# Shaping a minibinder for a DUF3297 protein

The target was a DUF3297 family protein from *Undibacterium luofuense*.

Target sequence: MNAPTRPPIPDQLSIDPKSPHFNAAVLEHDIGIRINGKQRNDVEEFCISEGWIKVAAGRARDRYGRAMLVKIKGTVEAFYLDESAA

Starting binder: SNRYFVFEIDDLSIEELEERTREFARALLDPREFYEFMLEILEDFPGDEQAYRIRAVIEVIEEYLAAQ

A model of the two together, with the target as the first chain:
């Protein structure tokens, strides 16, 4: 691939490859997420228009190893961290 | 078939939040990690209703941990 093309960040994005909102082309770049103006590093999925994030609840797991996600509303911003332009 | 379970702070009633928190505390290998995470969440989400909901969750976890 020549110089990476940076698509517009979609309204909804998930890092889970099995999610319909997964997007490998976007995720090959570093993505920053702010909610209510504060950046977080633990966001697994967001939706800008609906105004929510799903964040991993630390290392909380059940006995089958399933993670817990907390969905919480707020003003969401997403942006590329690498500053490269496509 | 979900690999996750999703805990919805804003969309559940207080009663539902409290019951779901009890279920999660009983299911988790280490409910203290969930407790510590919720304390961090409280700091970042200062809206009155949202903070009240988060505190209700924290109180349920505290009761669970004290009863162990």
């Amino acid at each position: 691939m020549n110089a990476p093309t940076r698509p517009p960040i979609p309204d909804q994005l998930s890092i889970d490859p099995k999610s319909p909102h997964f997007n490998a082309a976007v995720l090959e770049h570093d993505i920053g997420i702010r909610i209510n103006g504060k950046q977080r590093n633990d966001v697994e999925e967001f939706c800008i228009s609906e105004g929510w994030i799903k964040v991993a609840a630390g290392r909380a797991r059940d006995r089958y190893g399933r993670a817990m996600l907390v969905k919480i509303k707020g003003t969401v911003e997403a942006f590329y961290l690498d500053e490269s332009a496509a | 078939s979900n690999r996750y379970f999703v805990f919805e702070i804003d969309d559940l009633s207080i009663e539902e939040l409290e019951e779901r928190t009890r279920e999660f505390a009983r299911a988790l290998l280490d409910p203290r990690e969930f407790y510590e995470f919720m304390l961090e969440i409280l700091e970042d989400f200062p809206g009155d209703e949202q903070a009240y909901r988060i505190r209700a969750v924290i109180e349920v976890i505290e009761e669970y941990l004290a009863a162990q």

All structures and outcomes here were computed, and none was tested in the lab.

## The second helix

The first step, I41L in the binder's second helix, was favored by the calculation. Ile41 had grazed the target's Arg40, Val55 and Ile72, and leucine made similarly light contact, with Val70 replacing Val55. Binder Phe7 and Phe34 lost their packing against target Met68, so the contacts offered no clear reason for the gain. The mutation joined the parent sequence.

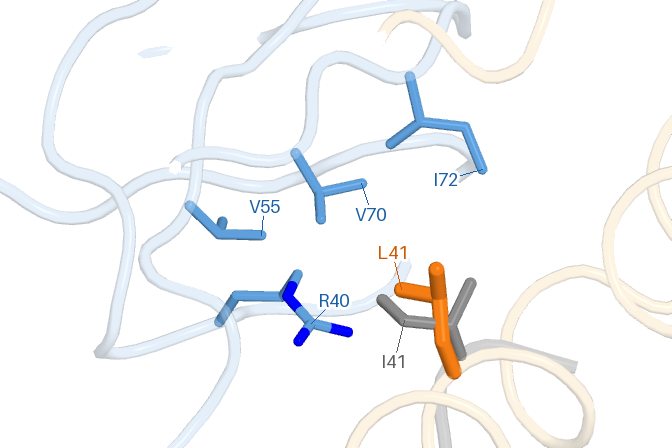
I41L, with the old side chain in gray, the new one in orange, and target Arg40, Val55, Val70 and Ile72 in blue. Each close-up shows one of several predicted models, with close polar atoms joined by dashes; some don't hold up in repeat predictions, and the text doesn't count them.

F37W, a turn earlier on that helix, was predicted to bind worse and was dropped. Tryptophan covered the same target patch as phenylalanine, Val55 through Gly58 plus Val70. However, binder Ile9 came away from target Ile72, and binder Leu28 from target Arg61. The larger ring may have nudged the partners apart without reaching anything new.

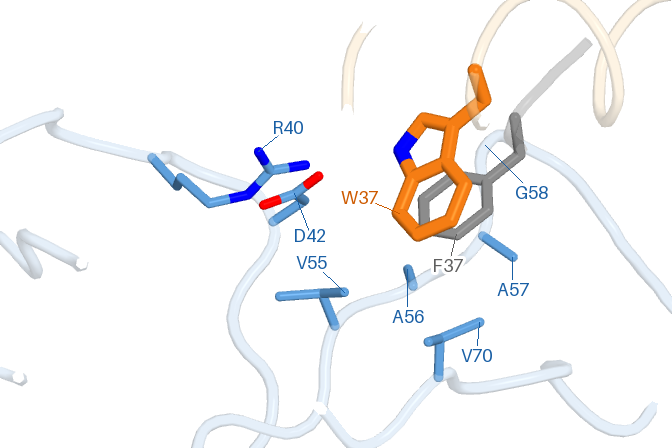
F37W beside target Val55, Ala56, Ala57, Gly58 and Val70.

## The paired strand and nearby loops

F7S, in the binder's strand, was predicted to be strongly deleterious. Phe7 had rested on target Val70 while its backbone hydrogen-bonded to Leu69 and Lys71, pairing the strands of the two proteins. Serine touched target Met68 instead and kept only the Leu69 bond, and binder Ile9 also lost its backbone bond to Lys71. A small polar side chain probably gave the pairing too little support.

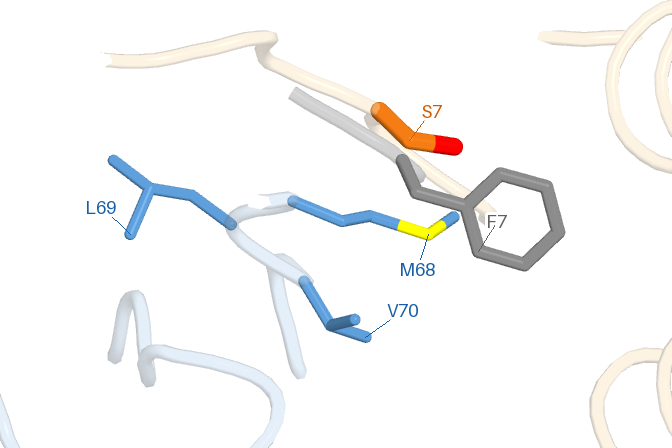
F7S with target Met68, Leu69 and Val70.

The loop mutations D10P/F45M were disfavored. Asp10 had packed against target Lys73 and hydrogen-bonded to its backbone, whereas proline made no lasting contact. Phe45 had covered target Ile35 and Ile72, but methionine only brushed Ile72. Binder Ile9 lost its hold on the target strand too. Either mutation could have been responsible, and neither was kept.

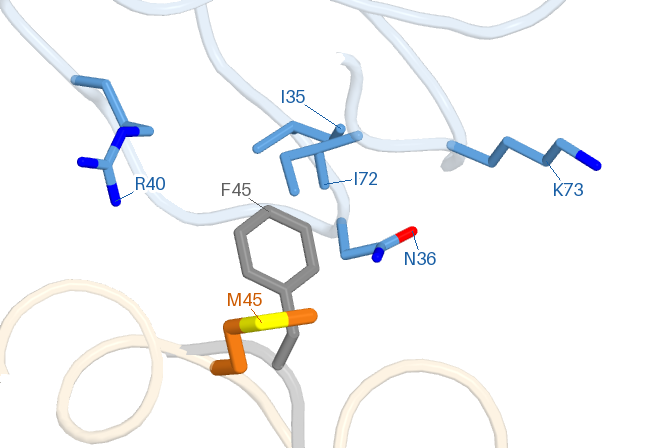
F45M near target Ile35, Ile72 and Lys73.

F7L/D30N/Q50T was predicted to be neutral, leaving the parent sequence unchanged. Leucine gave up the packing on target Val70 but, unlike serine, preserved the backbone bonds to Leu69 and Lys71. Binder loop position 30 had no stable target contact in either form. In the third helix, Thr50 still touched target Ile72 but lacked glutamine's bond to the Lys73 backbone. An aromatic ring at binder position 7 appeared dispensable.

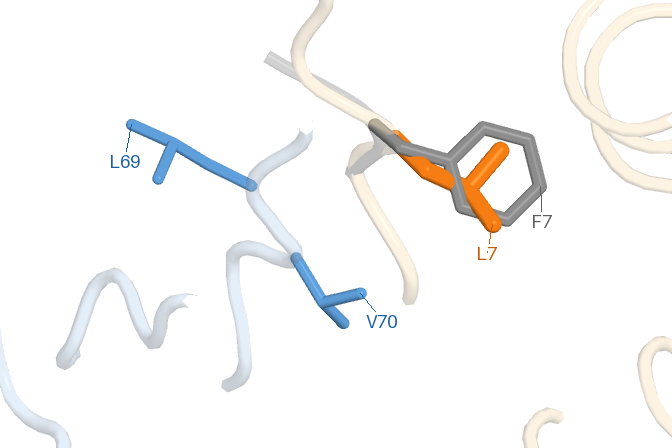
F7L beside target Leu69 and Val70.

The strand mutations Y4E/F7Y/E8W were expected to reduce affinity sharply. Glu4 gained contact with target Leu69, while Tyr7 and Trp8 lay against target Val70 and Lys71, as their predecessors had. The damage showed in the hydrogen bonds: binder residues 7, 9 and 10 all lost theirs to the target backbone. Side-chain packing apparently could not replace strand pairing, though no single mutation could be blamed.

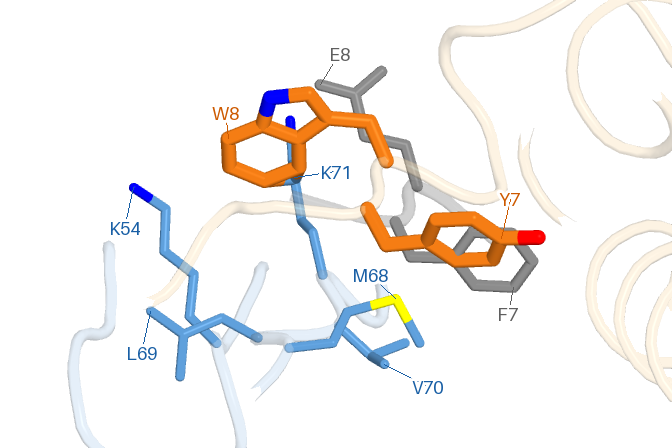
F7Y/E8W with target Lys54, Leu69, Val70 and Lys71.

## Helix and strand around target Val70

For F37W/I54V, the predicted effect was strongly negative. Tryptophan again matched phenylalanine's contacts, while shortening Ile54 in the third helix removed a light touch on target Ile72. Binder Phe7 left target Val70, and binder Ile9 lost its bond to Lys71 and its packing on Ile72. Since F37W alone had cost less, I54V probably added to the harm.

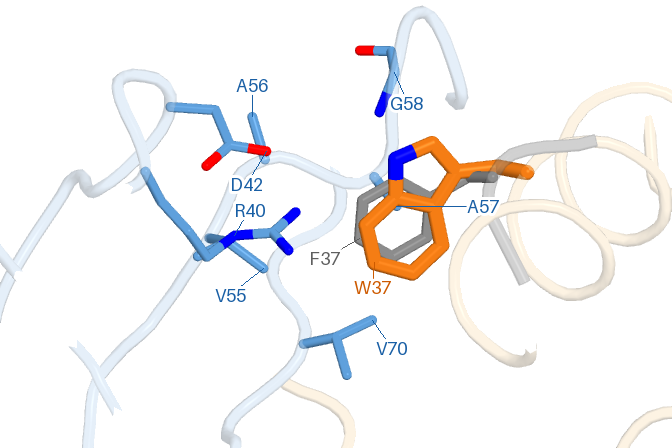
F37W among target Arg40, Asp42, Val55, Ala57 and Val70.

The calculation was indifferent to F5Y/V6L in the strand, and the pair was not retained. Tyr5 kept phenylalanine's contacts with target Met68 and Leu69 and added a backbone bond to Ala67. Leu6 reached target Leu69 as well as Lys54, which valine already touched. Losses elsewhere may have offset these gains, including binder Leu28's packing on target Ala60 and Arg61.

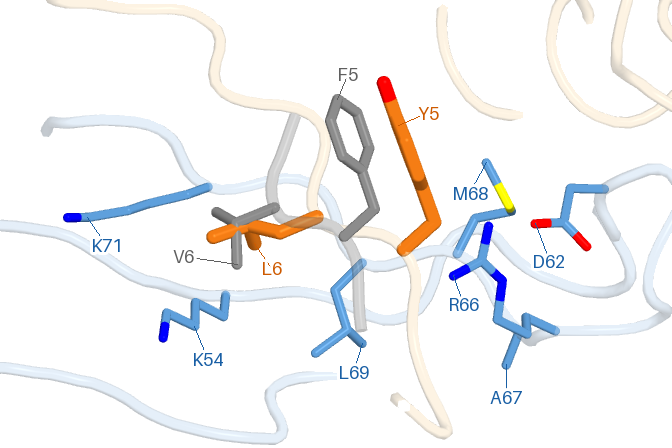
F5Y/V6L alongside target Lys54, Ala67, Met68 and Leu69.

E33V/F37Y/F45N was predicted to bind much worse. Val33 settled against target Arg59 and Ala60, which glutamate had only skimmed, and Tyr37 added hydrogen bonds to target Arg40, Asp42 and the Ala56 backbone. Asn45, however, abandoned target Ile35 and Ile72, and binder Ile9 also left Ile72. Uncovering that hydrophobic patch plausibly outweighed the new polar contacts, although this step did not isolate F45N.

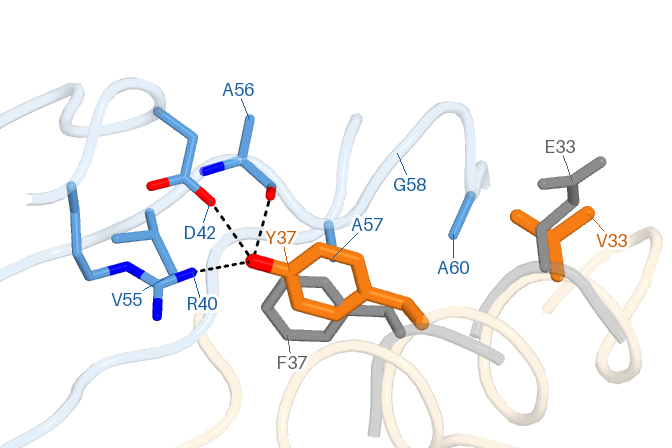
E33V/F37Y with target Arg40, Asp42, Ala56 and Ala60.

## The strand and the loop after the first helix

F7L/D10N/L29I had a neutral predicted effect and was set aside. Leu7 again held the backbone pairing without packing on target Val70. Asn10 reproduced aspartate's contacts with target Lys73, suggesting that the charge was not essential there. Ile29 kept leucine's backbone bond to target Arg61, while its packing shifted from Asp62 and Arg63 to Arg61 and Asp62.

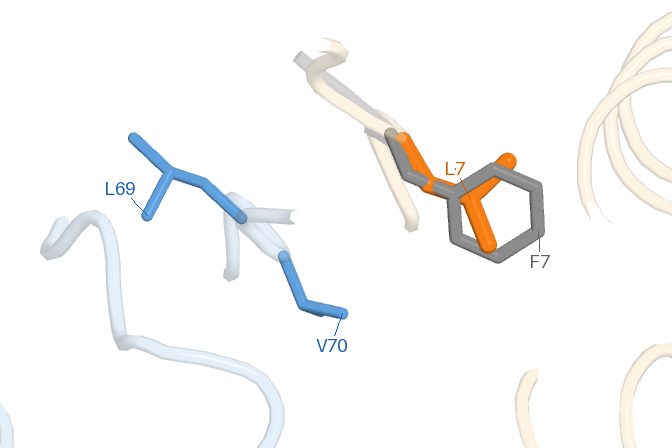
F7L next to target Leu69 and Val70.

The calculation strongly disfavored E8I/L28M/F45M. Ile8 lay against target Lys71 as glutamate had, but both methionines covered less than the residues they replaced. Met28 kept target Met68 and lost Ala60 and Arg61, while Met45 kept target Ile72 and lost Ile35. The backbone bond from binder Ile9 to Lys71 also disappeared. Flexible methionine may have filled these sites poorly, but its effect could not be separated from that of E8I.

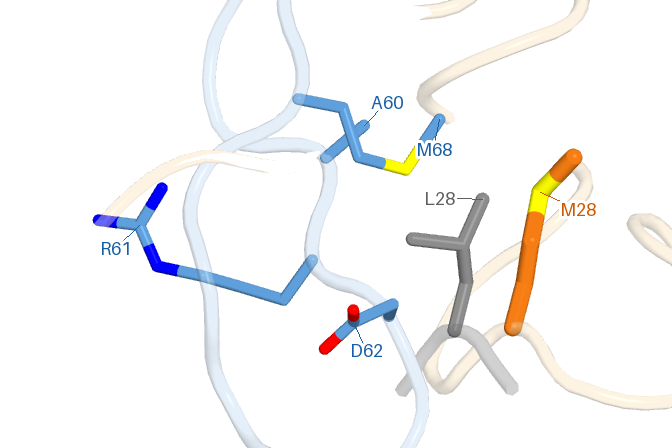
L28M beside target Ala60, Arg61, Asp62 and Met68.

## The strand opposite target Lys71

F7L/E8D was expected to enhance affinity and entered the parent sequence. Leu7 behaved as before, retaining the backbone bonds and giving up target Val70. Where Glu8 had simply leaned on target Lys71, the shorter aspartate formed a salt bridge with it. Because F7L had previously appeared in neutral combinations, a better-placed carboxylate was the likelier source of the gain, though E8D was never tried alone.

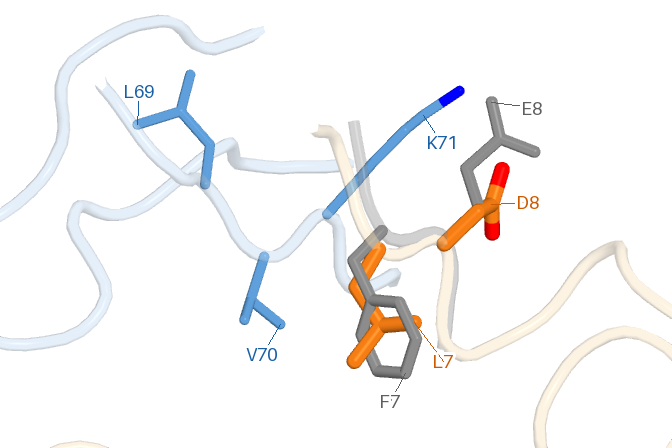
F7L/E8D with target Leu69, Val70 and Lys71.

Against this parent sequence, D8Q/M38F was predicted to be deleterious. Uncharged glutamine still touched target Lys71 but could not form the salt bridge. In the second helix, Phe38 pressed on target Val70, which methionine had scarcely reached, while binder Ile9 and Gln50 slipped off target Ile72. Binder Asp11 picked up a salt bridge to Lys71, so the added bulk may have mattered as well as the lost charge.

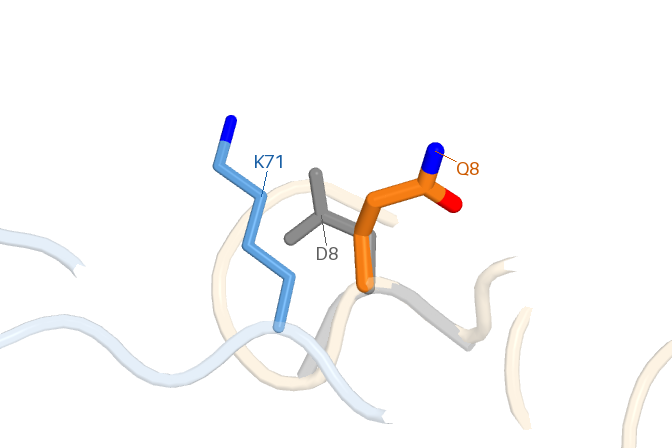
D8Q opposite target Lys71.

## Around the target's long loop

The predicted effect of F5L/L29I/F37L was positive, and all three mutations were carried forward. Leu5 kept phenylalanine's contacts with target Met68 and Leu69, adding packing on Asp62 and Arg66 and a backbone bond to Ala67. Ile29 made the same contacts as leucine. Leu37 released target Ala56 but still covered Val55, Ala57 and Val70. Smaller hydrophobic side chains may have let the target's loop settle more comfortably, but individual contributions remained unresolved.

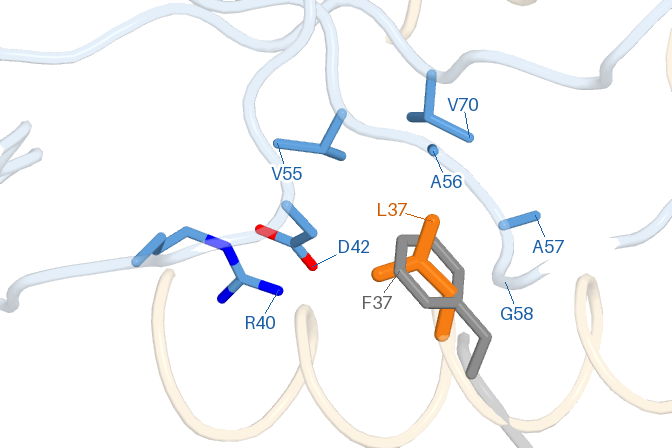
F37L against target Val55, Ala56, Ala57 and Val70.

D8N/E33K was predicted to bind about as well as the parent sequence and was not adopted. Asn8 lost the salt bridge and only grazed target Lys71. Glu33 had packed against target Gly58 and bonded to the Arg59 backbone, whereas lysine merely skirted that loop. The contacts did not explain why these losses were tolerated, and the result cautioned against treating the Asp8 salt bridge as essential.

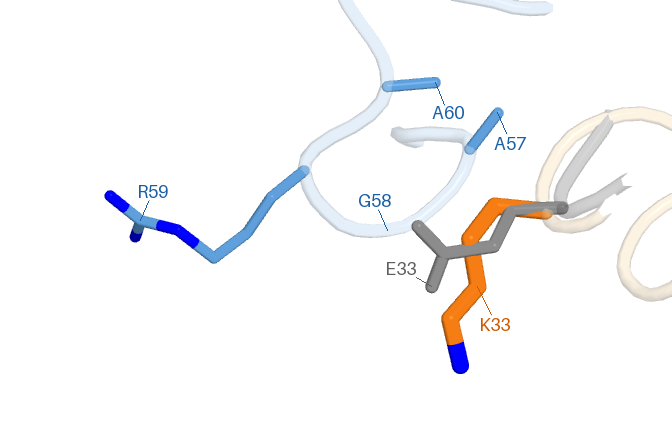
E33K near target Ala57, Gly58, Arg59 and Ala60.

Y4N/L37I was disfavored by the calculation. In the strand, Asn4 still packed against target Ala67 and Leu69, but traded tyrosine's hydrogen bond to Asp16 for one to the Ala67 backbone. Ile37 retained target Ala57 and lost Val55 and Val70. Branching closer to the backbone may have suited that patch less well, although Y4N could also have contributed.

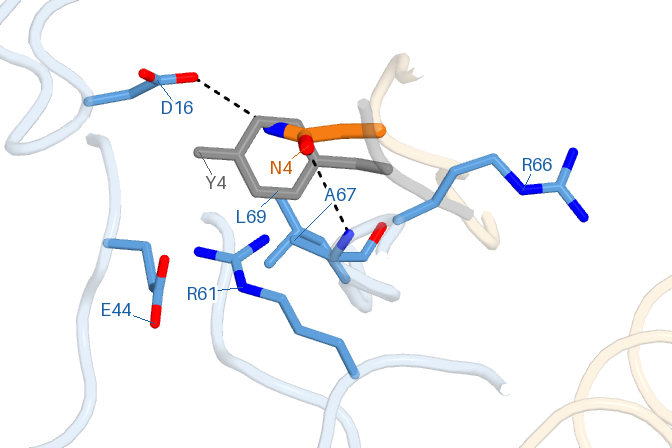
Y4N with target Asp16, Ala67 and Leu69.

## The whole interface

The best design carried F5L/F7L/E8D/L29I/F37L/I41L. It was predicted to bind far better than the starting binder, and its interface was modelled with confidence.

Final binder: SNRYLVLDIDDLSIEELEERTREFARALIDPREFYELMLELLEDFPGDEQAYRIRAVIEVIEEYLAAQ

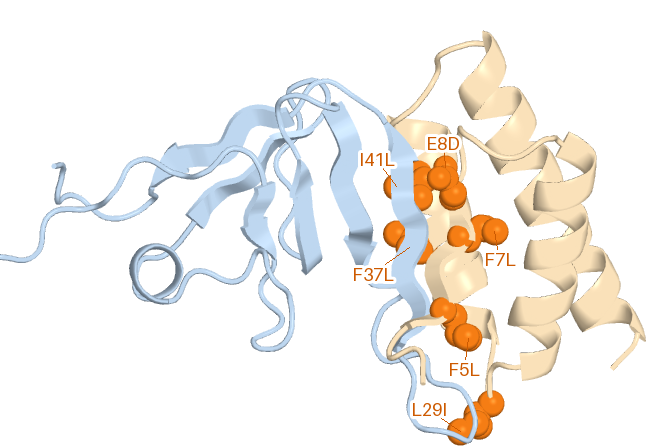
The final complex, with the target in pale blue, the binder in pale orange and side chains that differ from the start as orange spheres.

Above all, the predictions favored a binder strand paired with the target's, through backbone bonds from binder positions 5, 7 and 9 to target Ala67, Leu69 and Lys71. Leucine or phenylalanine served at positions 5 and 7. Every step that cost binder Ile9 its bond to target Lys71 or its packing on Ile72 was disfavored.

Around that strand, the calculation preferred well-fitted hydrophobic side chains on the binder: Leu28 against target Ala60, Arg61 and Met68, leucine or phenylalanine at 37 over Val55, Ala57 and Val70, Leu41 beside Val70, and Phe45 across Ile35 and Ile72. Leucine and isoleucine at binder position 29 both held the backbone bond to target Arg61. Binder aspartates at 8 and 10 suited target Lys71 and Lys73, though asparagine was tolerated at each.

The predictions argued most directly against serine at binder position 7 and tryptophan at 37. With less certainty, since they came alongside other mutations, tyrosine at 7, proline at 10, tyrosine or isoleucine at 37, and methionine or asparagine at 45 also looked best avoided.